User: A glutamate sits among the greasy helical side chains of this site on FliH, a flagellar assembly protein from Bacillales. What does a minibinder need there?

Target: MSYSKVFKASQLSFMNDVKIIAQPTVKFTLSGDGESPPSPHSEEEGKATHQVHFMLEEAKAEAQAIIDNARKQAQSMEEATDAKVNQWWEENQKKLENLSFEAKQQGYQDGFELGRKDSENELKQQYREKMEQIQHLLNQAYQQKEEIIAEAEPFLLELSTVIASQIIKQELDQSPDKFIELIKQHILRVKEKESITVCVHPDDFDFIQGQRSHLIAMVNGETEIKIFPDHSISSKGCVIRTAFGSVDARIDTQLEEIKKVILEARRVNDQNVVS

Starting binder: SSIILLILKLVIKTFARRFKRYVEESGLSKSVKRKARKALDDVIAEVDKVTNLREMFLLFVKHIKKLVKVLFFGNLDGNDDDDDDDDDDDKKRG

Backbone model:
């Protein structure tokens, strides 16, 4: 808080000049340097001396009153000037405080709006970036899903084939009549019907041989059917041989054919799977 | 884990749908195709209800057994005559 009541030098110099003008005659009239006789040698002379002394004291009193009045006026002027300067400082200080308050309020509001807008823009950008990342991850997940399925399908097919083979063998062990019926169906697929050899595992030979007349009756009565044991054929399988070819009805062979057809259809979606 | 189970559900459903297409494009009889289609649709519907790997395996074996009976033994007068869906054929004629 700078106190700037500094008067210009010309104002102070003017006040000093008034003081100087008021003093020159008082000292000369009051010196009383003349010898004063001790006796009151005459009242008339005393009266004259008293008359002059009285006039000088009155002039001195009037001069002093002029000086005192001038000093009071100067002091009153100085006080009024000081009051005006103080009022000017107070008004300017209020103006400065108001401008400072308004600038702070404007700066706060501008900073708040700018910060809010920047925050909204950053949030929008982060959401855009997150959405792009999510789309990329979804595309990668879909591709990985297809790759996992493609790798798992051959495994599930192999497992299904193993399980199906066990189920088929158990069913044929529990229901031998179904084995005869399967052999009949395979014989009916053969175009050559004059002479047919049915090759079976030795463990199945006695049973199938005992059913030979039944197989002949099922097919046409005139077809010659020979049953032949063959160790290379697993239990509950058969191979039907004719002069012109054979039908491989082994369980493993049939399941392998189904497996190959399914795997080939997986590779070529547009082609019809026939057979 | 639950992730492995989710992947298995997806793989089995995709496999069942592909196998169903093979059956429908095959030269099998209409009765066999219908029974196989039903069995494969049952797999697709039931696999989502599975909560652990043991249930998944049992479901898988159950439906393979049903499919073997339909596809391999279907012309031999299967033991499951009660599974015949001839009543559903009348609904398809509308």
């Amino acid at each position: 808080m700078s106190y700037s009541k500094v008067f210009k030098a010309s104002q102070l110099s003017f006040m000093n000049d008034v003081k100087i003008i008021a003093q020159p005659t008082v000292k000369f009239t009051l010196s009383g340097d003349g010898e004063s006789p001790p006796s009151p040698h005459s009242e008339e002379e005393g009266k004259a001396t008293h008359q002059v002394h009285f006039m000088l004291e009155e002039a001195k009193a009037e001069a002093q009153a002029i000086i005192d009045n001038a000093r009071k006026q100067a002091q009153s002027m100085e006080e009024a000037t000081d009051a005006k300067v103080n009022q000017w400082w107070e008004e300017n200080q209020k103006k400065l405080e108001n401008l400072s308050f308004e600038a702070k309020q404007q700066g706060y509001q501008d900073g708040f709006e700018l910060g809010r807008k920047d925050s909204e823009n950053e949030l929008k950008q982060q959401y855009r970036e997150k959405m792009e990342q999510i789309q990329h991850l979804l595309n990668q997940a879909y591709q990985q899903k297809e790759e996992i399925i493609a790798e798992a399908e051959p495994f599930l097919l192999e497992l299904s084939t193993v399980i199906a083979s066990q189920i088929i063998k158990q069913e044929l062990d529990q229901s031998p009549d179904k084995f005869i019926e399967l052999i009949k169906q395979h014989i009916l697929r053969v175009k050559e019907k004059e002479s047919i050899t049915v090759c079976v595992h030795p463990d199945d030979f006695d049973f199938i041989q005992g059913q030979r007349s039944h197989l002949i009756a099922m097919v046409n009565g005139e077809t010659e059917i020979k049953i032949f044991p063959d160790h290379s054929i697993s239990s509950k399988g058969c191979v039907i041989r004719t002069a012109f070819g054979s039908v491989d009805a082994r369980i493993d062979t049939q399941l392998e054919e189904i497996k190959k057809v399914i795997l080939e259809a997986r590779r070529v979606n547009d082609q019809n799977v026939v057979s | 884990s639950s992730i492995i189970l989710l992947i298995l559900k997806l793989v089995i459903k995709t496999f069942a749908r592909r196998f169903k297409r093979y059956v429908e494009e095959s030269g099998l009889s209409k009765s066999v195709k219908r029974k196989a289609r039903k069995a494969l649709d049952d797999v697709i519907a039931e696999v989502d209800k599975v909560t652990n790997l043991r249930e998944m395996f049992l479901l898988f074996v159950k439906h393979i057994k049903k499919l073997v009976k339909v596809l391999f033994f279907g012309n031999l007068d299967g033991n499951d005559d009660d599974d015949d869906d001839d009543d559903d054929d009348d609904k398809k004629r509308g």

Expert: That is the target's E153, which initially pairs with R18 on the binder's first helix. The third helix lies along target residues L159 to L182. All structures and binding outcomes here are computed, with no experiment behind them.

User: What do T to R at position 14, F to Q at 15 and G to D at 27 do to affinity?

Expert: They raise predicted affinity. Binder R14 forms a salt bridge with target E153, which threonine only grazed. Q15 keeps phenylalanine's contact with L157 and adds E153, while D27 finds no steady partner. Complementing the glutamate plausibly helps, though no mutation is isolated. This variant becomes the parent, the base for further mutations.

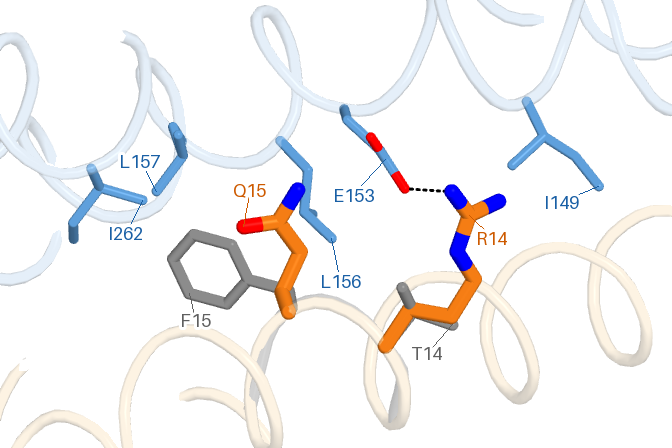
T14R and F15Q near target E153 and L157, with old side chains gray, new ones orange and target residues blue. Only one of the repeated predictions is pictured each time, with dashes for its possible hydrogen bonds; the text counts only contacts that most of the models share.

User: What happens with L to F at 8, K to R at 65 and K to M at 69?

Expert: Binding probably improves. Two previously idle positions engage the target: F8 against L156, and M69 against E171. R65 rests on I167 as lysine did. The added packing may explain the gain, and all three carry forward.

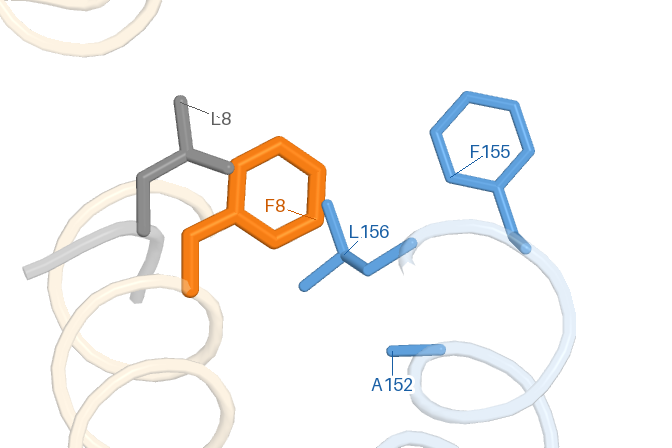
L8F beside target A152, F155 and L156.

User: What do V to L at 11, R to N at 18 and V to L at 68 do?

Expert: They weaken predicted binding. N18 trades salt bridges with target E153 and D270 for a hydrogen bond to N269, likely a poor exchange. L11 moves from E153 and L156 to A152, while L68 keeps valine's partners. The parent stays.

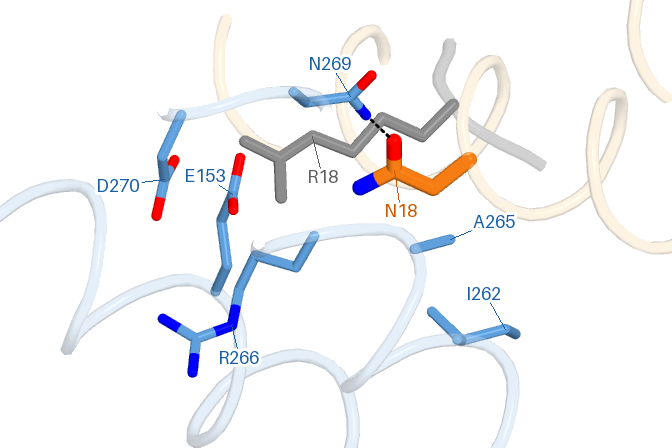
R18N near target E153, N269 and D270.

User: How does affinity respond to Q to R at 15, R to E at 18, F to L at 19 and L to G at 76?

Expert: It is predicted to fall. R15 pairs with target E153 but sits near positive R266, and E18 loses both of arginine's salt bridges. The smaller L19 and G76 give up most packing around I258 and I262, and K178 to L182, respectively. Any of these could contribute, and none is kept.

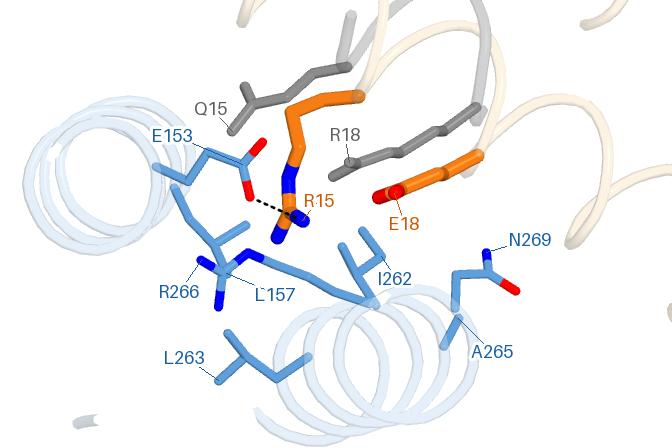
Q15R and R18E near target E153, I262 and R266.

User: What happens with L to Y at 28 alone?

Expert: Binding probably improves. This loop leucine had no steady contact, whereas tyrosine both lies against target R189 and hydrogen-bonds to it, as its ring and hydroxyl allow. The binder shifts, and its D27 also pairs with R189. This is the new parent.

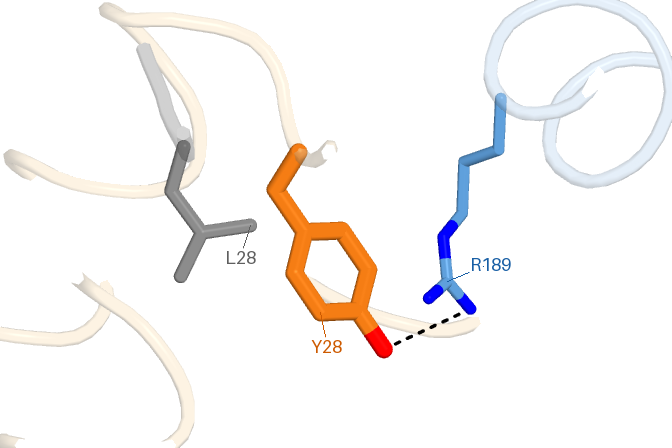
L28Y beside target R189.

User: What does I to E at 7 do?

Expert: Nothing notable; predicted binding holds steady. The contact moves from target I148 to I149 as the pose shifts, and binder F8 gains A152 and F155. The position seems tolerant, but the parent keeps isoleucine.

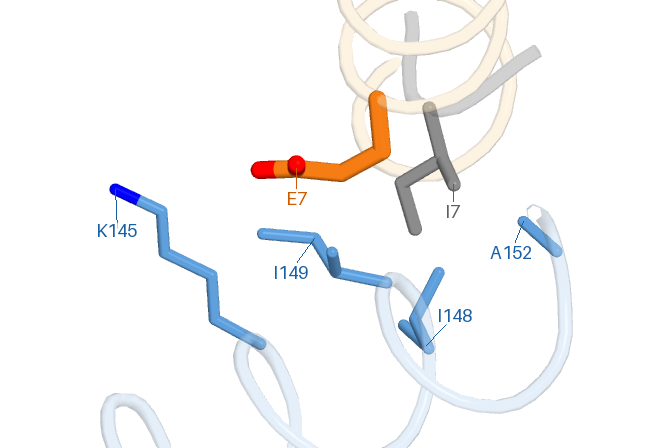
I7E near target I148 and I149.

User: What do L to Y at 10, Q to E at 15 and D to Y at 27 do to affinity?

Expert: Modelled affinity holds steady. Y10 sits more firmly on target I149. E15 loses glutamine's hydrogen bond to the E153 backbone and brings like charges together, while Y27 leaves R189 for K191. Gains and losses may cancel, and the parent is unchanged.

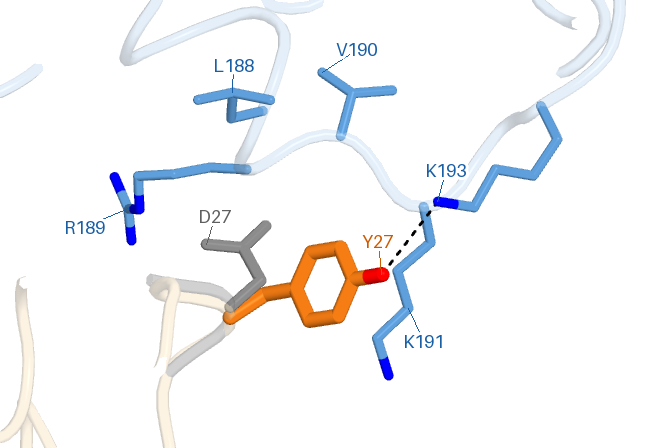
D27Y near target R189 and K191.

User: What happens with F to L at 19, Y to E at 22 and D to E at 27?

Expert: Binding probably deteriorates sharply. Replacing the two rings costs both positions their contact with target I258, and puts a charge against greasy V261. E27 moves its salt bridge from R189 to K191. Lost hydrophobic cover is a likely cause, and the variant is dropped.

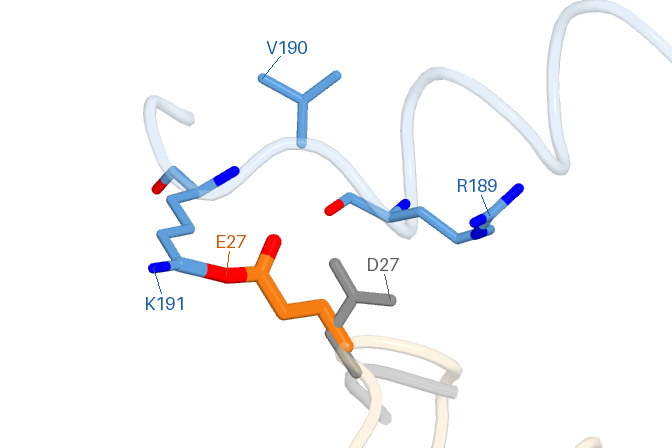
D27E near target R189 and K191.

User: What about R to E at 18, Y to Q at 28, I to M at 64 and M to N at 69?

Expert: They greatly weaken predicted binding, leaving no reliable placement for the binder. In the parent, which stays, R18 pairs with target E153, Y28 holds R189, I64 covers S160, I163 and A164, and M69 meets E171. The damage cannot be apportioned.

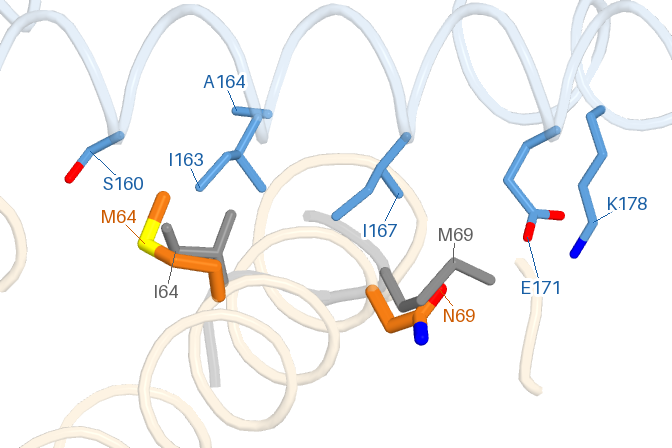
I64M and M69N overlaid on the parent's pose, near target I163, A164 and E171.

User: What do I to A at 7, S to V at 29, F to L at 60 and L to M at 76 do to affinity?

Expert: They raise predicted affinity. Flexible M76 reaches target D177, K178 and E181, where the parent's leucine had no steady contact, and previously idle position 29 brushes L188. Yet A7 and L60 loosen their hold around I148 and L159, so contacts explain the gain only partly. The pose shifts, and all four carry forward.

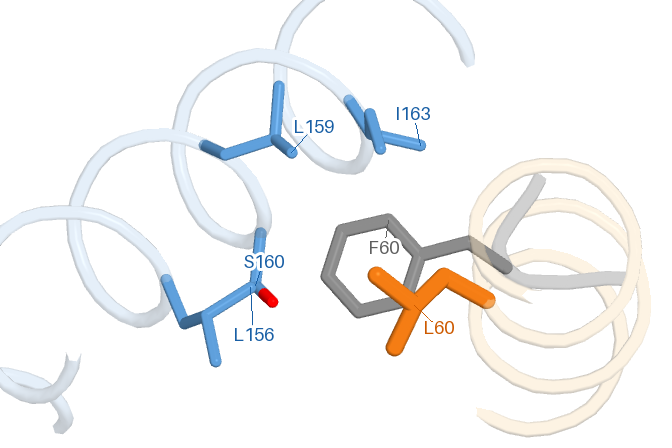
F60L near target L156, L159, S160 and I163.

User: What happens with L to I at 10?

Expert: Binding probably stays level. These similar side chains both rest on target I149. The parent keeps leucine.

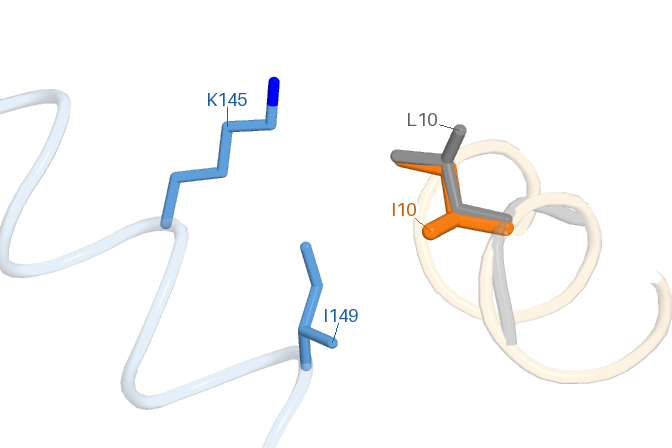
L10I beside target K145 and I149.

User: What does F to K at 72 do?

Expert: It weakens predicted binding drastically, and no dependable pose remains. The ring sat against target I168, L182 and Q254, a largely greasy spot where a charge is presumably costly to bury. F72 stays.

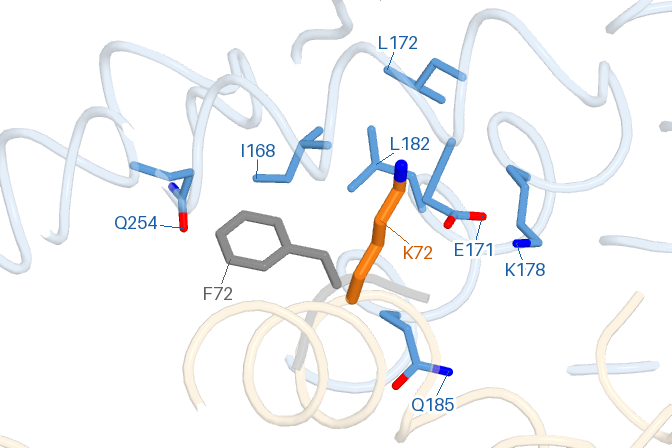
F72K overlaid on the parent's pose, near target I168, L182 and Q254.

User: How does affinity respond to I to R at 12, R to K at 14 and F to W at 73?

Expert: It is predicted to plunge, with the binder's position left uncertain. In the parent, I12 grazes target L156, R14 bridges E153 and D270, and F73 nestles among I168, E171, L172, K178 and L182. Tryptophan may be too bulky, or R12 unwelcome near leucine, but neither is isolated. None is kept.

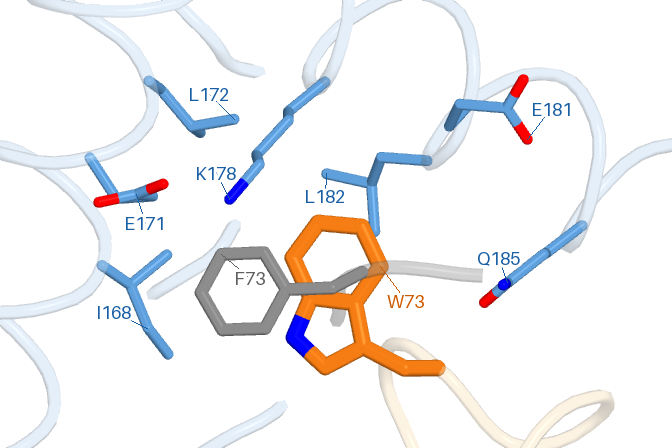
F73W near target I168, L172 and L182.

User: What happens with L to I at 10, A to R at 45 and D to N at 88?

Expert: Binding probably stays level, despite a shifted pose. Position 10 still meets target I149, and the others make no lasting contact before or after. The parent stands.

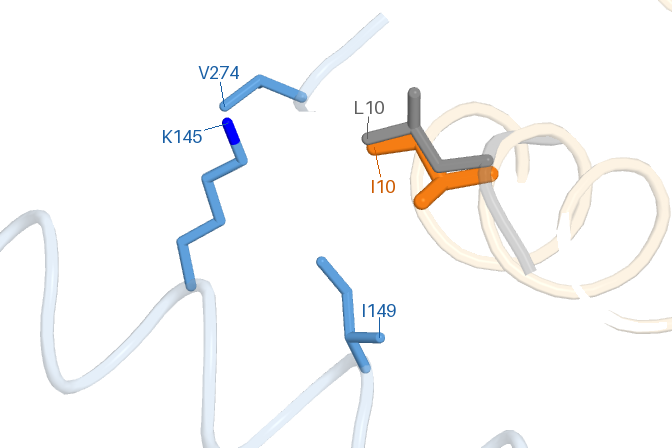
L10I near target K145, I149 and V274.

User: What do I to L at 3, A to M at 7 and I to A at 64 do?

Expert: They weaken predicted binding. M7 gains packing on target K145, I148 and I149, but L3 loses a faint touch on I148. A64 only skims I163 and I167, where isoleucine covered S160, I163 and A164, possibly leaving a gap. The parent stays.

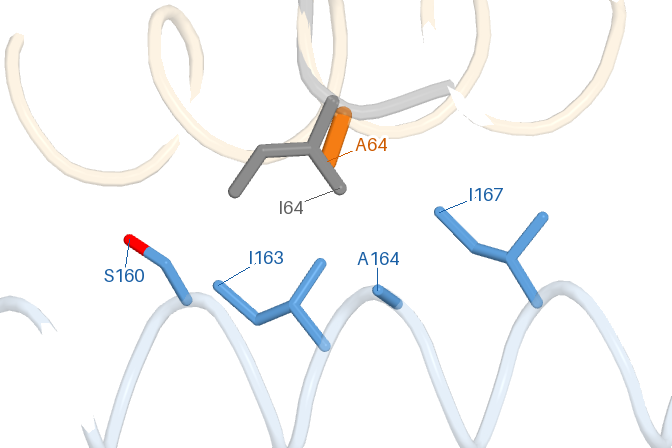
I64A near target S160, I163, A164 and I167.

User: Which design is best overall, and what does this target want?

Expert: The variant that introduced A7, V29, L60 and M76, predicted to bind far better than the start: SSIILLAFKLVIKRQARRFKRYVEESDYVKSVKRKARKALDDVIAEVDKVTNLREMFLLLVKHIRKLVMVLFFGNMDGNDDDDDDDDDDDKKRG

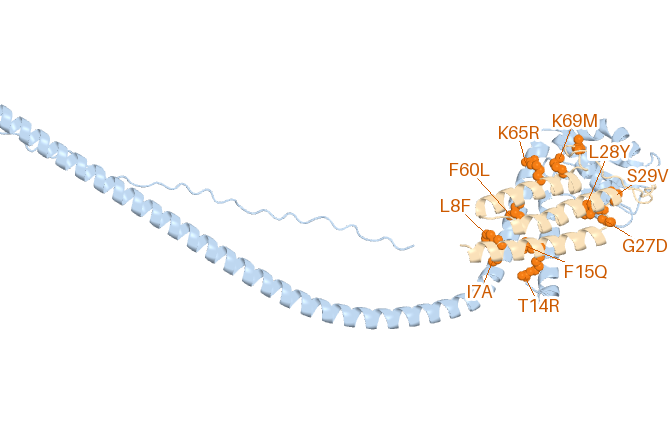
The final complex, with target pale blue, binder pale orange and side chains changed from the start as orange spheres.

The predictions favor hydrophobic side chains along the binder's third helix: I64 and V68 around target A164, and F72 and F73 against I168 and L182. On the first helix, they favor F8 on target L156, rings at 19 and 22 over I258, and arginines at 14 and 18 facing E153 and D270. In the loops, Y28 and D27 hold target R189, while M76 lies against K178. Binder positions 7 and 10 appear forgiving.

Lysine at 72 is the clearest thing to avoid. Removing R18, replacing the rings at 19 and 22, or shrinking I64 also looks unfavorable, though that evidence comes from combined mutations.